# Mutating an antibody Fv against a retrotransposon gag domain protein

The target was the retrotransposon gag domain-containing protein of Austropuccinia psidii MF-1.

Target sequence: MDIQNESLSSEKEALKQLPEPSSWPKFSRTGEYDHMELIDYIYGLFIYVPSISDYWITARLNKAFKGHASIWYTKMKQIHGRRNWPWWKSEIIKEDSKGTWI

Starting Fv, with its heavy (HC) and light (LC) chains each numbered sequentially: VH: QVQLLQSGAELVRPGSSVKISCKASGYLRRSDIIHWVKQRPGQGLEWIGQISASGRLLHYNGNFRDKATLTADKSSSTAYMHLSSLTSEDSAVYFCARVTREYPYMYYWGQGTLVTVSA VL: DIQMTQSPASLSVSVGETVTITCRASENISDYLIWYQQKQGKSPQLLVYAASNLVDGVPSRFSGSGSGTQYSLKINSLQSEDFGSYYCQHYYNLPVTFGAGTKLEIK

Co-folded model of the target and the binder:
Amino acid sequence: MDIQNESLSSEKEALKQLPEPSSWPKFSRTGEYDHMELIDYIYGLFIYVPSISDYWITARLNKAFKGHASIWYTKMKQIHGRRNWPWWKSEIIKEDSKGTWI
Amino acid sequence: QVQLLQSGAELVRPGSSVKISCKASGYLRRSDIIHWVKQRPGQGLEWIGQISASGRLLHYNGNFRDKATLTADKSSSTAYMHLSSLTSEDSAVYFCARVTREYPYMYYWGQGTLVTVSA
Amino acid sequence: DIQMTQSPASLSVSVGETVTITCRASENISDYLIWYQQKQGKSPQLLVYAASNLVDGVPSRFSGSGSGTQYSLKINSLQSEDFGSYYCQHYYNLPVTFGAGTKLEIK
């Protein structure tokens, strides 16, 4: 079946093909790297290797945040658990429109 | 639809370099990926590499790592490929192609740029 | 790297005939396969994506099929405008690679 082995194999394949998650640009509300650039970067990862799974990216999404945005991310993950990229994109846009990022 | 317009043909000498441009007539999104493909006369297609319009995502075919340098300027919606240390093996048509999140494959192609390296 | 083996290298056929071009991947590419048509002196034109999805505006006489490592492009009732070169390409992982091509000549 395509559950455990294919998922693990997909993650190993994606790790070889993508920029190291520790090197991803990090969003923090300040500077030139705004929330739309964050959204565009993550979308870029998905089309950079078309076979990459949503889970591989979203499981490592914490690597794309720092500062107050990282605190917000951690809280959202605790409350809502595992969510796909469309959900995270929507929440990022909502939070930026509020101007809070708490 | 958005067209990709490439710079004109180049006739150059061995050992020199050339820079090919690929301009979208519309707006490139930062997440869009521009691919580059080589085609020698009467031969098939060979992938050179890809770059995001933001310039933040970049991958080369290993065969081109020491030959091609890809850059992007999102303010002008233009991607560039610089080819160095040209030899007759580099004589080819070079295409750019655009991949988007809606179409995660090479849907839009430029018209091609002929590079002729003549001794 | 995933290698794409395309056959035949060339075909001479008459208008109205049915043509099948095949492409074999060295590894499972899970339907991440594209077919292009290329006229002499032009850029490639997308015909099929995801192995079987026909691009809007491509005539219904074209169809893609297959799975895993074996894929085919079929052209029913060949028309004079269908001659040119055909390429498969996987987009499963990097580097993307192309088949060597099939030159289709109208006899």

All structures and binding outcomes here were computed, and none was measured experimentally.

## Trial 1: HC I33->W

HC I33, in CDR-H1, rested against target I47. Tryptophan made for a worse predicted binder. The variant could not be placed reliably, perhaps because the indole was too large for the site. The starting design remained the current lead.

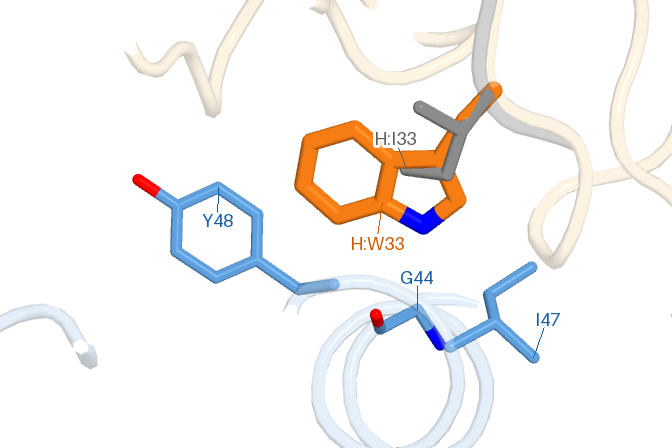
HC I33->W overlaid on the earlier pose, with the old side chain gray, the new one orange, and target G44, I47 and Y48 blue. Only one of the repeated predictions is pictured each time, with dashes for its possible hydrogen bonds; the text follows the consensus of the predictions, so the two can differ.

## Trial 2: HC L58->V/V99->Y

The backbone of HC L58, in CDR-H2, hydrogen-bonded to target Y48, while HC V99, in CDR-H3, touched target I47. In terms of predicted binding, the pair was a step backward from the current lead and was dropped. No dependable complex emerged, and this trial alone could not separate the mutations' effects.

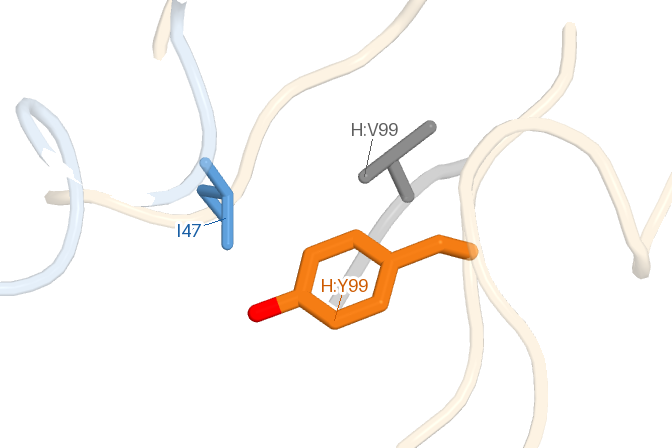
HC V99->Y overlaid on the earlier pose, beside target I47.

## Trial 3: HC R56->D

HC R56, in CDR-H2, lay against target P25, Y33 and Y41 and formed a salt bridge with E37. In the aspartate variant, predicted recognition of the target was essentially intact. Aspartate only grazed target Y41, and HC H59 lost its hydrogen bond to target Y48. HC R30 now reached Y41, possibly compensating. The current lead stood.

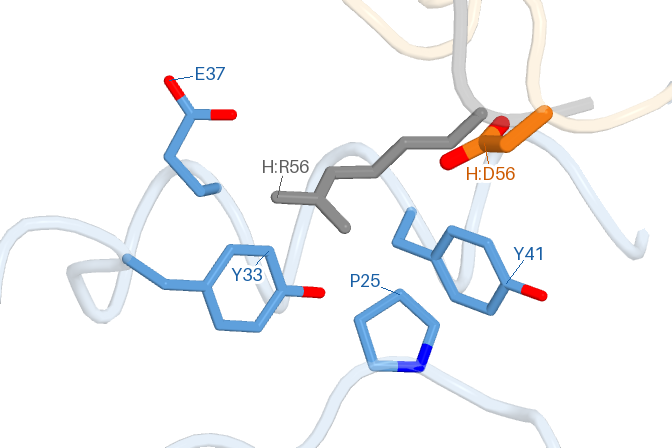
HC R56->D with target P25, Y33, E37 and Y41.

## Trial 4: HC V99->Y

HC V99, beside target I47, was now mutated alone. The prediction was that tyrosine weakened binding, and it was not kept. No convincing binding mode was found, suggesting too little room for the ring. This mutation could therefore have accounted for trial 2.

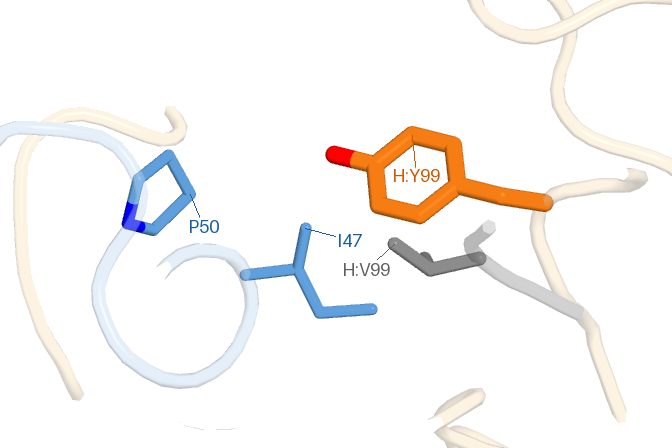
HC V99->Y overlaid on the earlier pose, with target I47 and P50.

## Trial 5: LC Y91->R/Y92->F

In CDR-L3, LC Y91 touched target P50, and LC Y92 met target S51 through packing and a backbone hydrogen bond. The pair seemed binding-neutral in the model and was not adopted.

Those contacts survived. Arginine also bonded to the target I47 backbone, phenylalanine reached target S10, and LC Y32 bonded to the target P50 backbone. Losing the bond from HC H59 to target Y48 may have offset these gains.

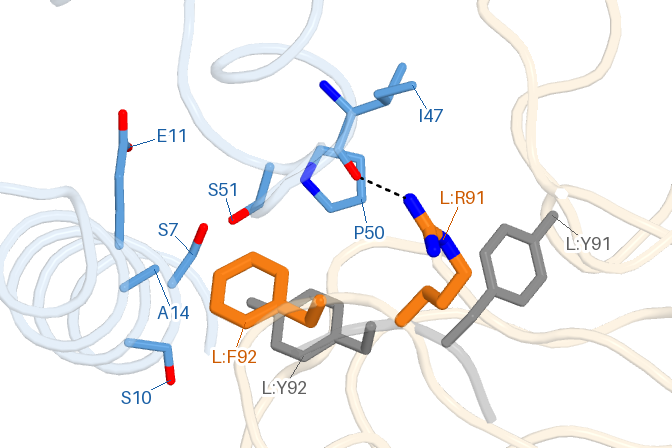
LC Y91->R/Y92->F with target S7, S10, E11, A14, I47, P50 and S51.

## Trial 6: HC R56->L/LC Y92->N

HC R56 contacted target P25, Y33, E37 and Y41, and LC Y92 leaned on target S51. Under leucine and asparagine, predicted affinity held about steady, so the current lead stayed. Leucine retained only Y41, asparagine kept the backbone bond to S51, and LC L94 added packing against target Q17. Neither original side chain appeared essential.

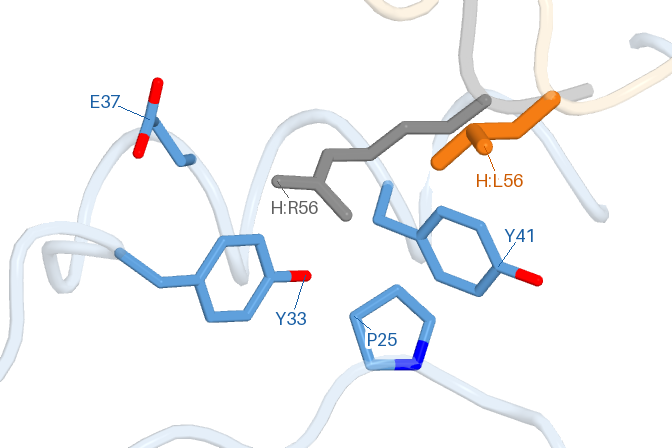
HC R56->L with target P25, Y33, E37 and Y41.

## Trial 7: LC Y32->F/N93->R

LC Y32, in CDR-L1, covered target P50 and S51, and LC N93 hydrogen-bonded to target E13. The mutations made for a practically unchanged predicted binder and were set aside. Phenylalanine preserved the ring contacts, suggesting that the hydroxyl was dispensable. Arginine traded the hydrogen bond for packing against target E13 and A14, and LC Y92 picked up target S10.

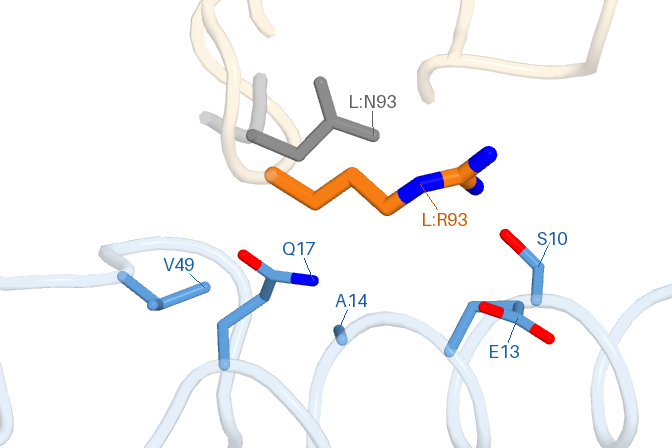
LC N93->R with target S10, E13, A14, Q17 and V49.

## Trial 8: HC T100->G

HC T100, in CDR-H3, only brushed target I47. For predicted binding, glycine was a step back from the current lead and was discarded. The variant had no reliable pose. So slight a contact did not explain this, though glycine may have loosened the loop.

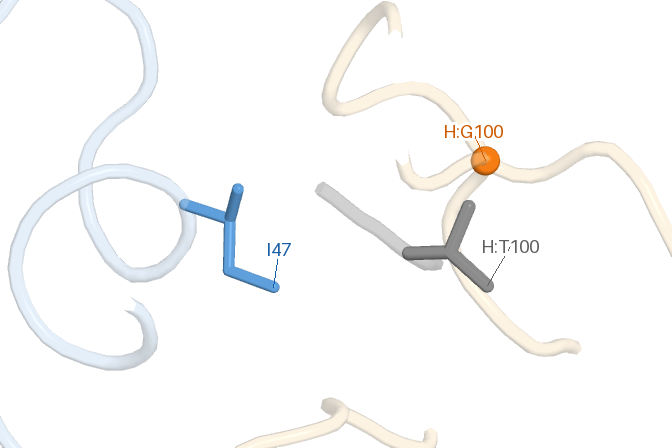
HC T100->G overlaid on the earlier pose, near target I47.

## Trial 9: HC I33->F

HC I33, against target I47, was replaced by phenylalanine. In this variant, predicted recognition was far better, and it became the current lead.

The ring spread across target G44, I47 and Y48. Glycine leaves a hollow on a helix surface, and a phenyl ring plausibly filled this one where isoleucine fell short and tryptophan was too big. The gain came although HC R30 lost its salt bridge to target E37, and HC Q50 and V99 lost packing against target Y48 and I47, respectively.

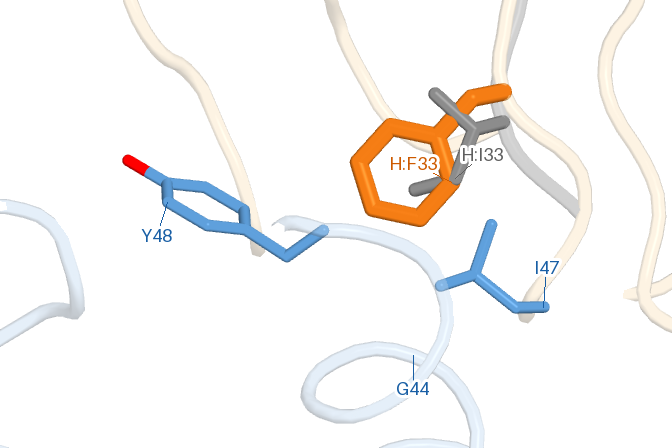
HC I33->F with target G44, I47 and Y48.

## Trial 10: HC R101->M/LC L94->S

HC R101, in CDR-H3, lay on target Y43, near the like charge of target K89. LC L94 touched target Y48 and V49, and its backbone bonded to Q17. The pair was predicted to weaken binding greatly and was rejected. No trustworthy complex was obtained. Lost packing may have outweighed any relief of repulsion, but neither mutation could be singled out.

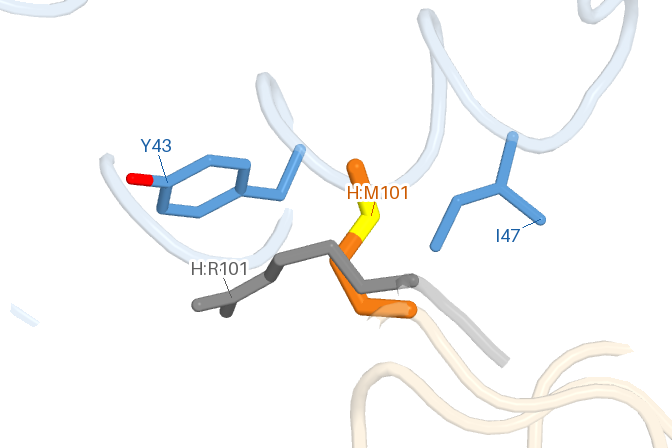
HC R101->M overlaid on the earlier pose, with target Y43 and I47.

## Trial 11: LC Y92->F/L94->N

In the current lead, LC Y92 hydrogen-bonded to target S10 besides holding S51, and LC L94 contacted target Q17, Y48 and V49. The pair seemed to help modelled binding and was carried forward.

Phenylalanine gave up the S10 bond but added a backbone-to-backbone bond with S51. Asparagine kept the Q17 bond and exchanged nonpolar packing for a bond to the Y48 backbone. HC Q50 and H59 lost their bonds to target Y48, although Q50 regained packing there. LC Y32 bonded to the target P50 backbone, and LC N93 settled against target Q17. Better backbone pairing was a plausible cause, with neither mutation isolated.

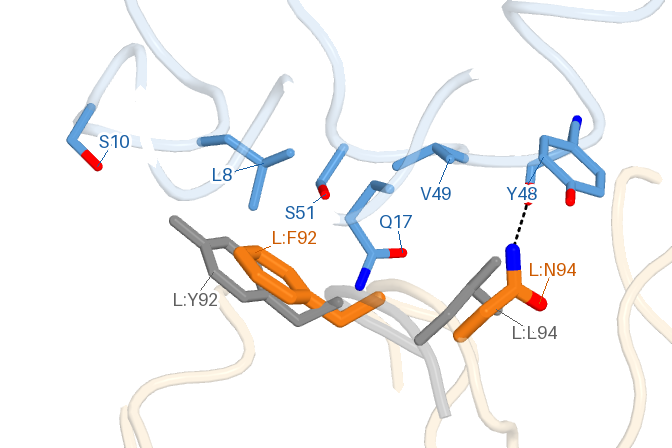
LC Y92->F/L94->N with target L8, S10, Q17, Y48, V49 and S51.

## Trial 12: HC F33->N/R56->M

HC F33 covered target G44, I47 and Y48, and HC R56 lay along target P25, Y33 and Y41. Under these mutations, predicted affinity went down sharply, and the current lead was retained.

Asparagine kept only I47, methionine lost Y33, and HC L57 came away from Y41. Added contacts from HC V99 to target I47 and LC N94 to target Q17 did not compensate. Since HC position 56 had tolerated other residues, losing the ring was the likelier cause, though it was not tested alone.

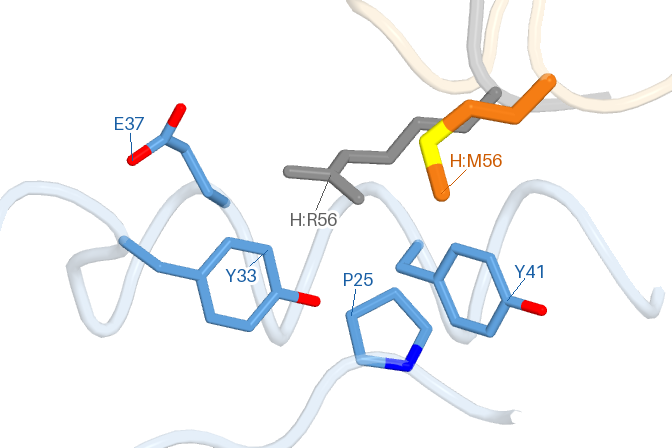
HC R56->M with target P25, Y33, E37 and Y41.

## Trial 13: HC L57->R

HC L57, in CDR-H2, nestled among target P19, Y41, G44, L45 and Y48. Arginine made for a far worse predicted binder and was dropped.

It reached only P19. HC R56 also lost target P25 and Y33, and HC R30 lost a salt bridge to target D40, despite gains for HC H59 at target Y48 and LC F92 at target S10. The nonpolar pocket probably could not accommodate a long, charged side chain.

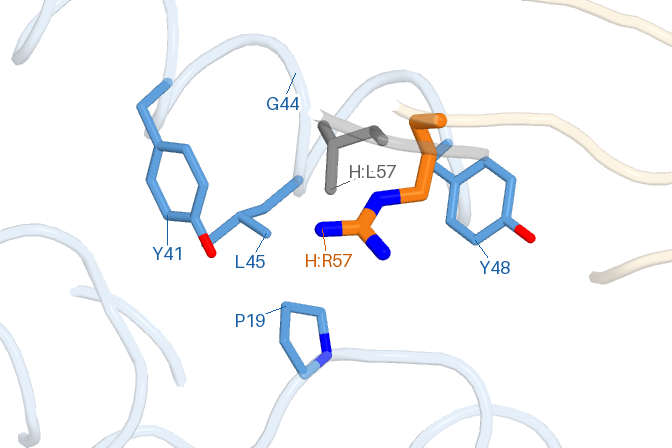
HC L57->R with target P19, Y41, G44, L45 and Y48.

## Trial 14: HC R30->Y/LC Y91->R

HC R30, in CDR-H1, lay against target E37 and D40, forming a salt bridge with D40, while LC Y91 touched target P50. In predicted binding, the pair was a step backward from the current lead and was not kept.

HC Y30 preserved the packing and hydrogen-bonded to E37, but could not form the salt bridge. LC R91 exchanged P50 for a bond to the target I47 backbone, and HC R56 lost target Y33. Lost charge pairing, lost packing or both may have been responsible.

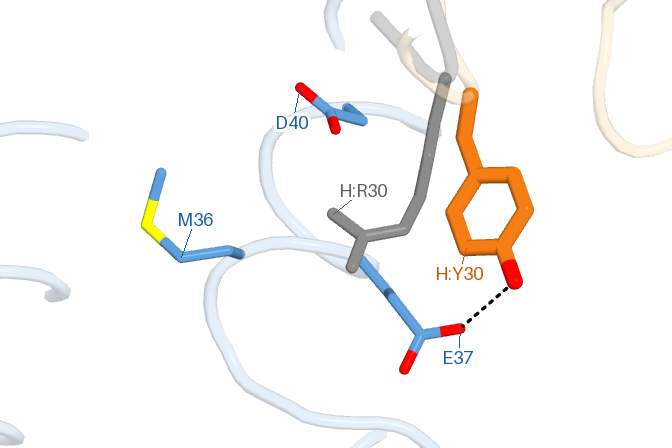
HC R30->Y with target M36, E37 and D40.

## Trial 15: HC V99->A/LC V96->R

HC V99 now only skimmed target I47, and LC V96, in CDR-L3, had no consistent target contact. In the double variant, predicted recognition was better, and both mutations were kept.

Alanine remained marginal, while arginine hydrogen-bonded to the backbones of target I47 and Y48 and lay against P50. HC R101 and P104 closed onto target I47, and HC Q50 regained its bond to the Y48 backbone. Arginine plausibly capped exposed carbonyls at the helix end, and alanine may have made room, but their contributions were not separated.

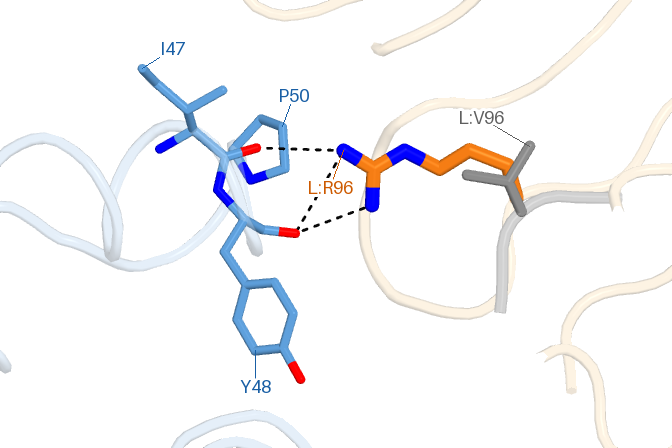
LC V96->R with target I47, Y48 and P50.

## The final design and what the predictions favored

The best design combined HC I33->F/V99->A with LC Y92->F/L94->N/V96->R and was predicted to bind far better than the start.

Final sequence: VH: QVQLLQSGAELVRPGSSVKISCKASGYLRRSDFIHWVKQRPGQGLEWIGQISASGRLLHYNGNFRDKATLTADKSSSTAYMHLSSLTSEDSAVYFCARATREYPYMYYWGQGTLVTVSA VL: DIQMTQSPASLSVSVGETVTITCRASENISDYLIWYQQKQGKSPQLLVYAASNLVDGVPSRFSGSGSGTQYSLKINSLQSEDFGSYYCQHYFNNPRTFGAGTKLEIK

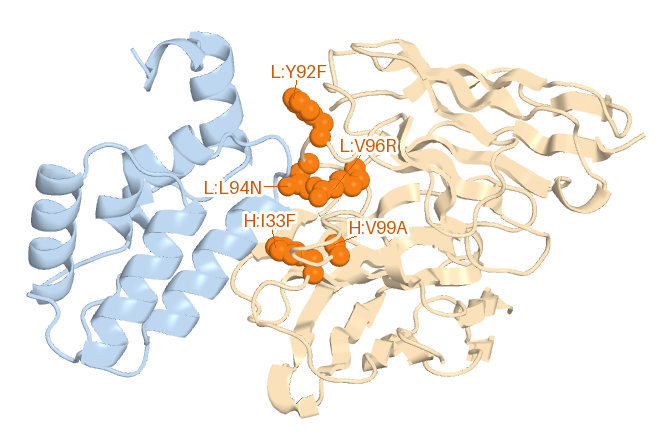
The final complex, with the target pale blue, the binder pale orange and the mutated side chains as orange spheres.

The predictions favored a closely fitted nonpolar core against the target helix from Y41 to Y48, with phenylalanine at HC 33 and leucine at HC 57. Around it, they favored hydrogen bonds to the target backbone at I47, Y48 and S51, supplied by LC R96, N94 and the F92 main chain. Arginines at HC 30 and 101 both paired with target D40 in the final model and seemed worth keeping, although neither was mutated alone.

HC 56 and LC 32, 92 and 93 appeared more permissive. The changes to avoid were tryptophan, and probably a small polar residue, at HC 33, arginine in the HC 57 pocket, a bulky ring at HC 99, and glycine at HC 100.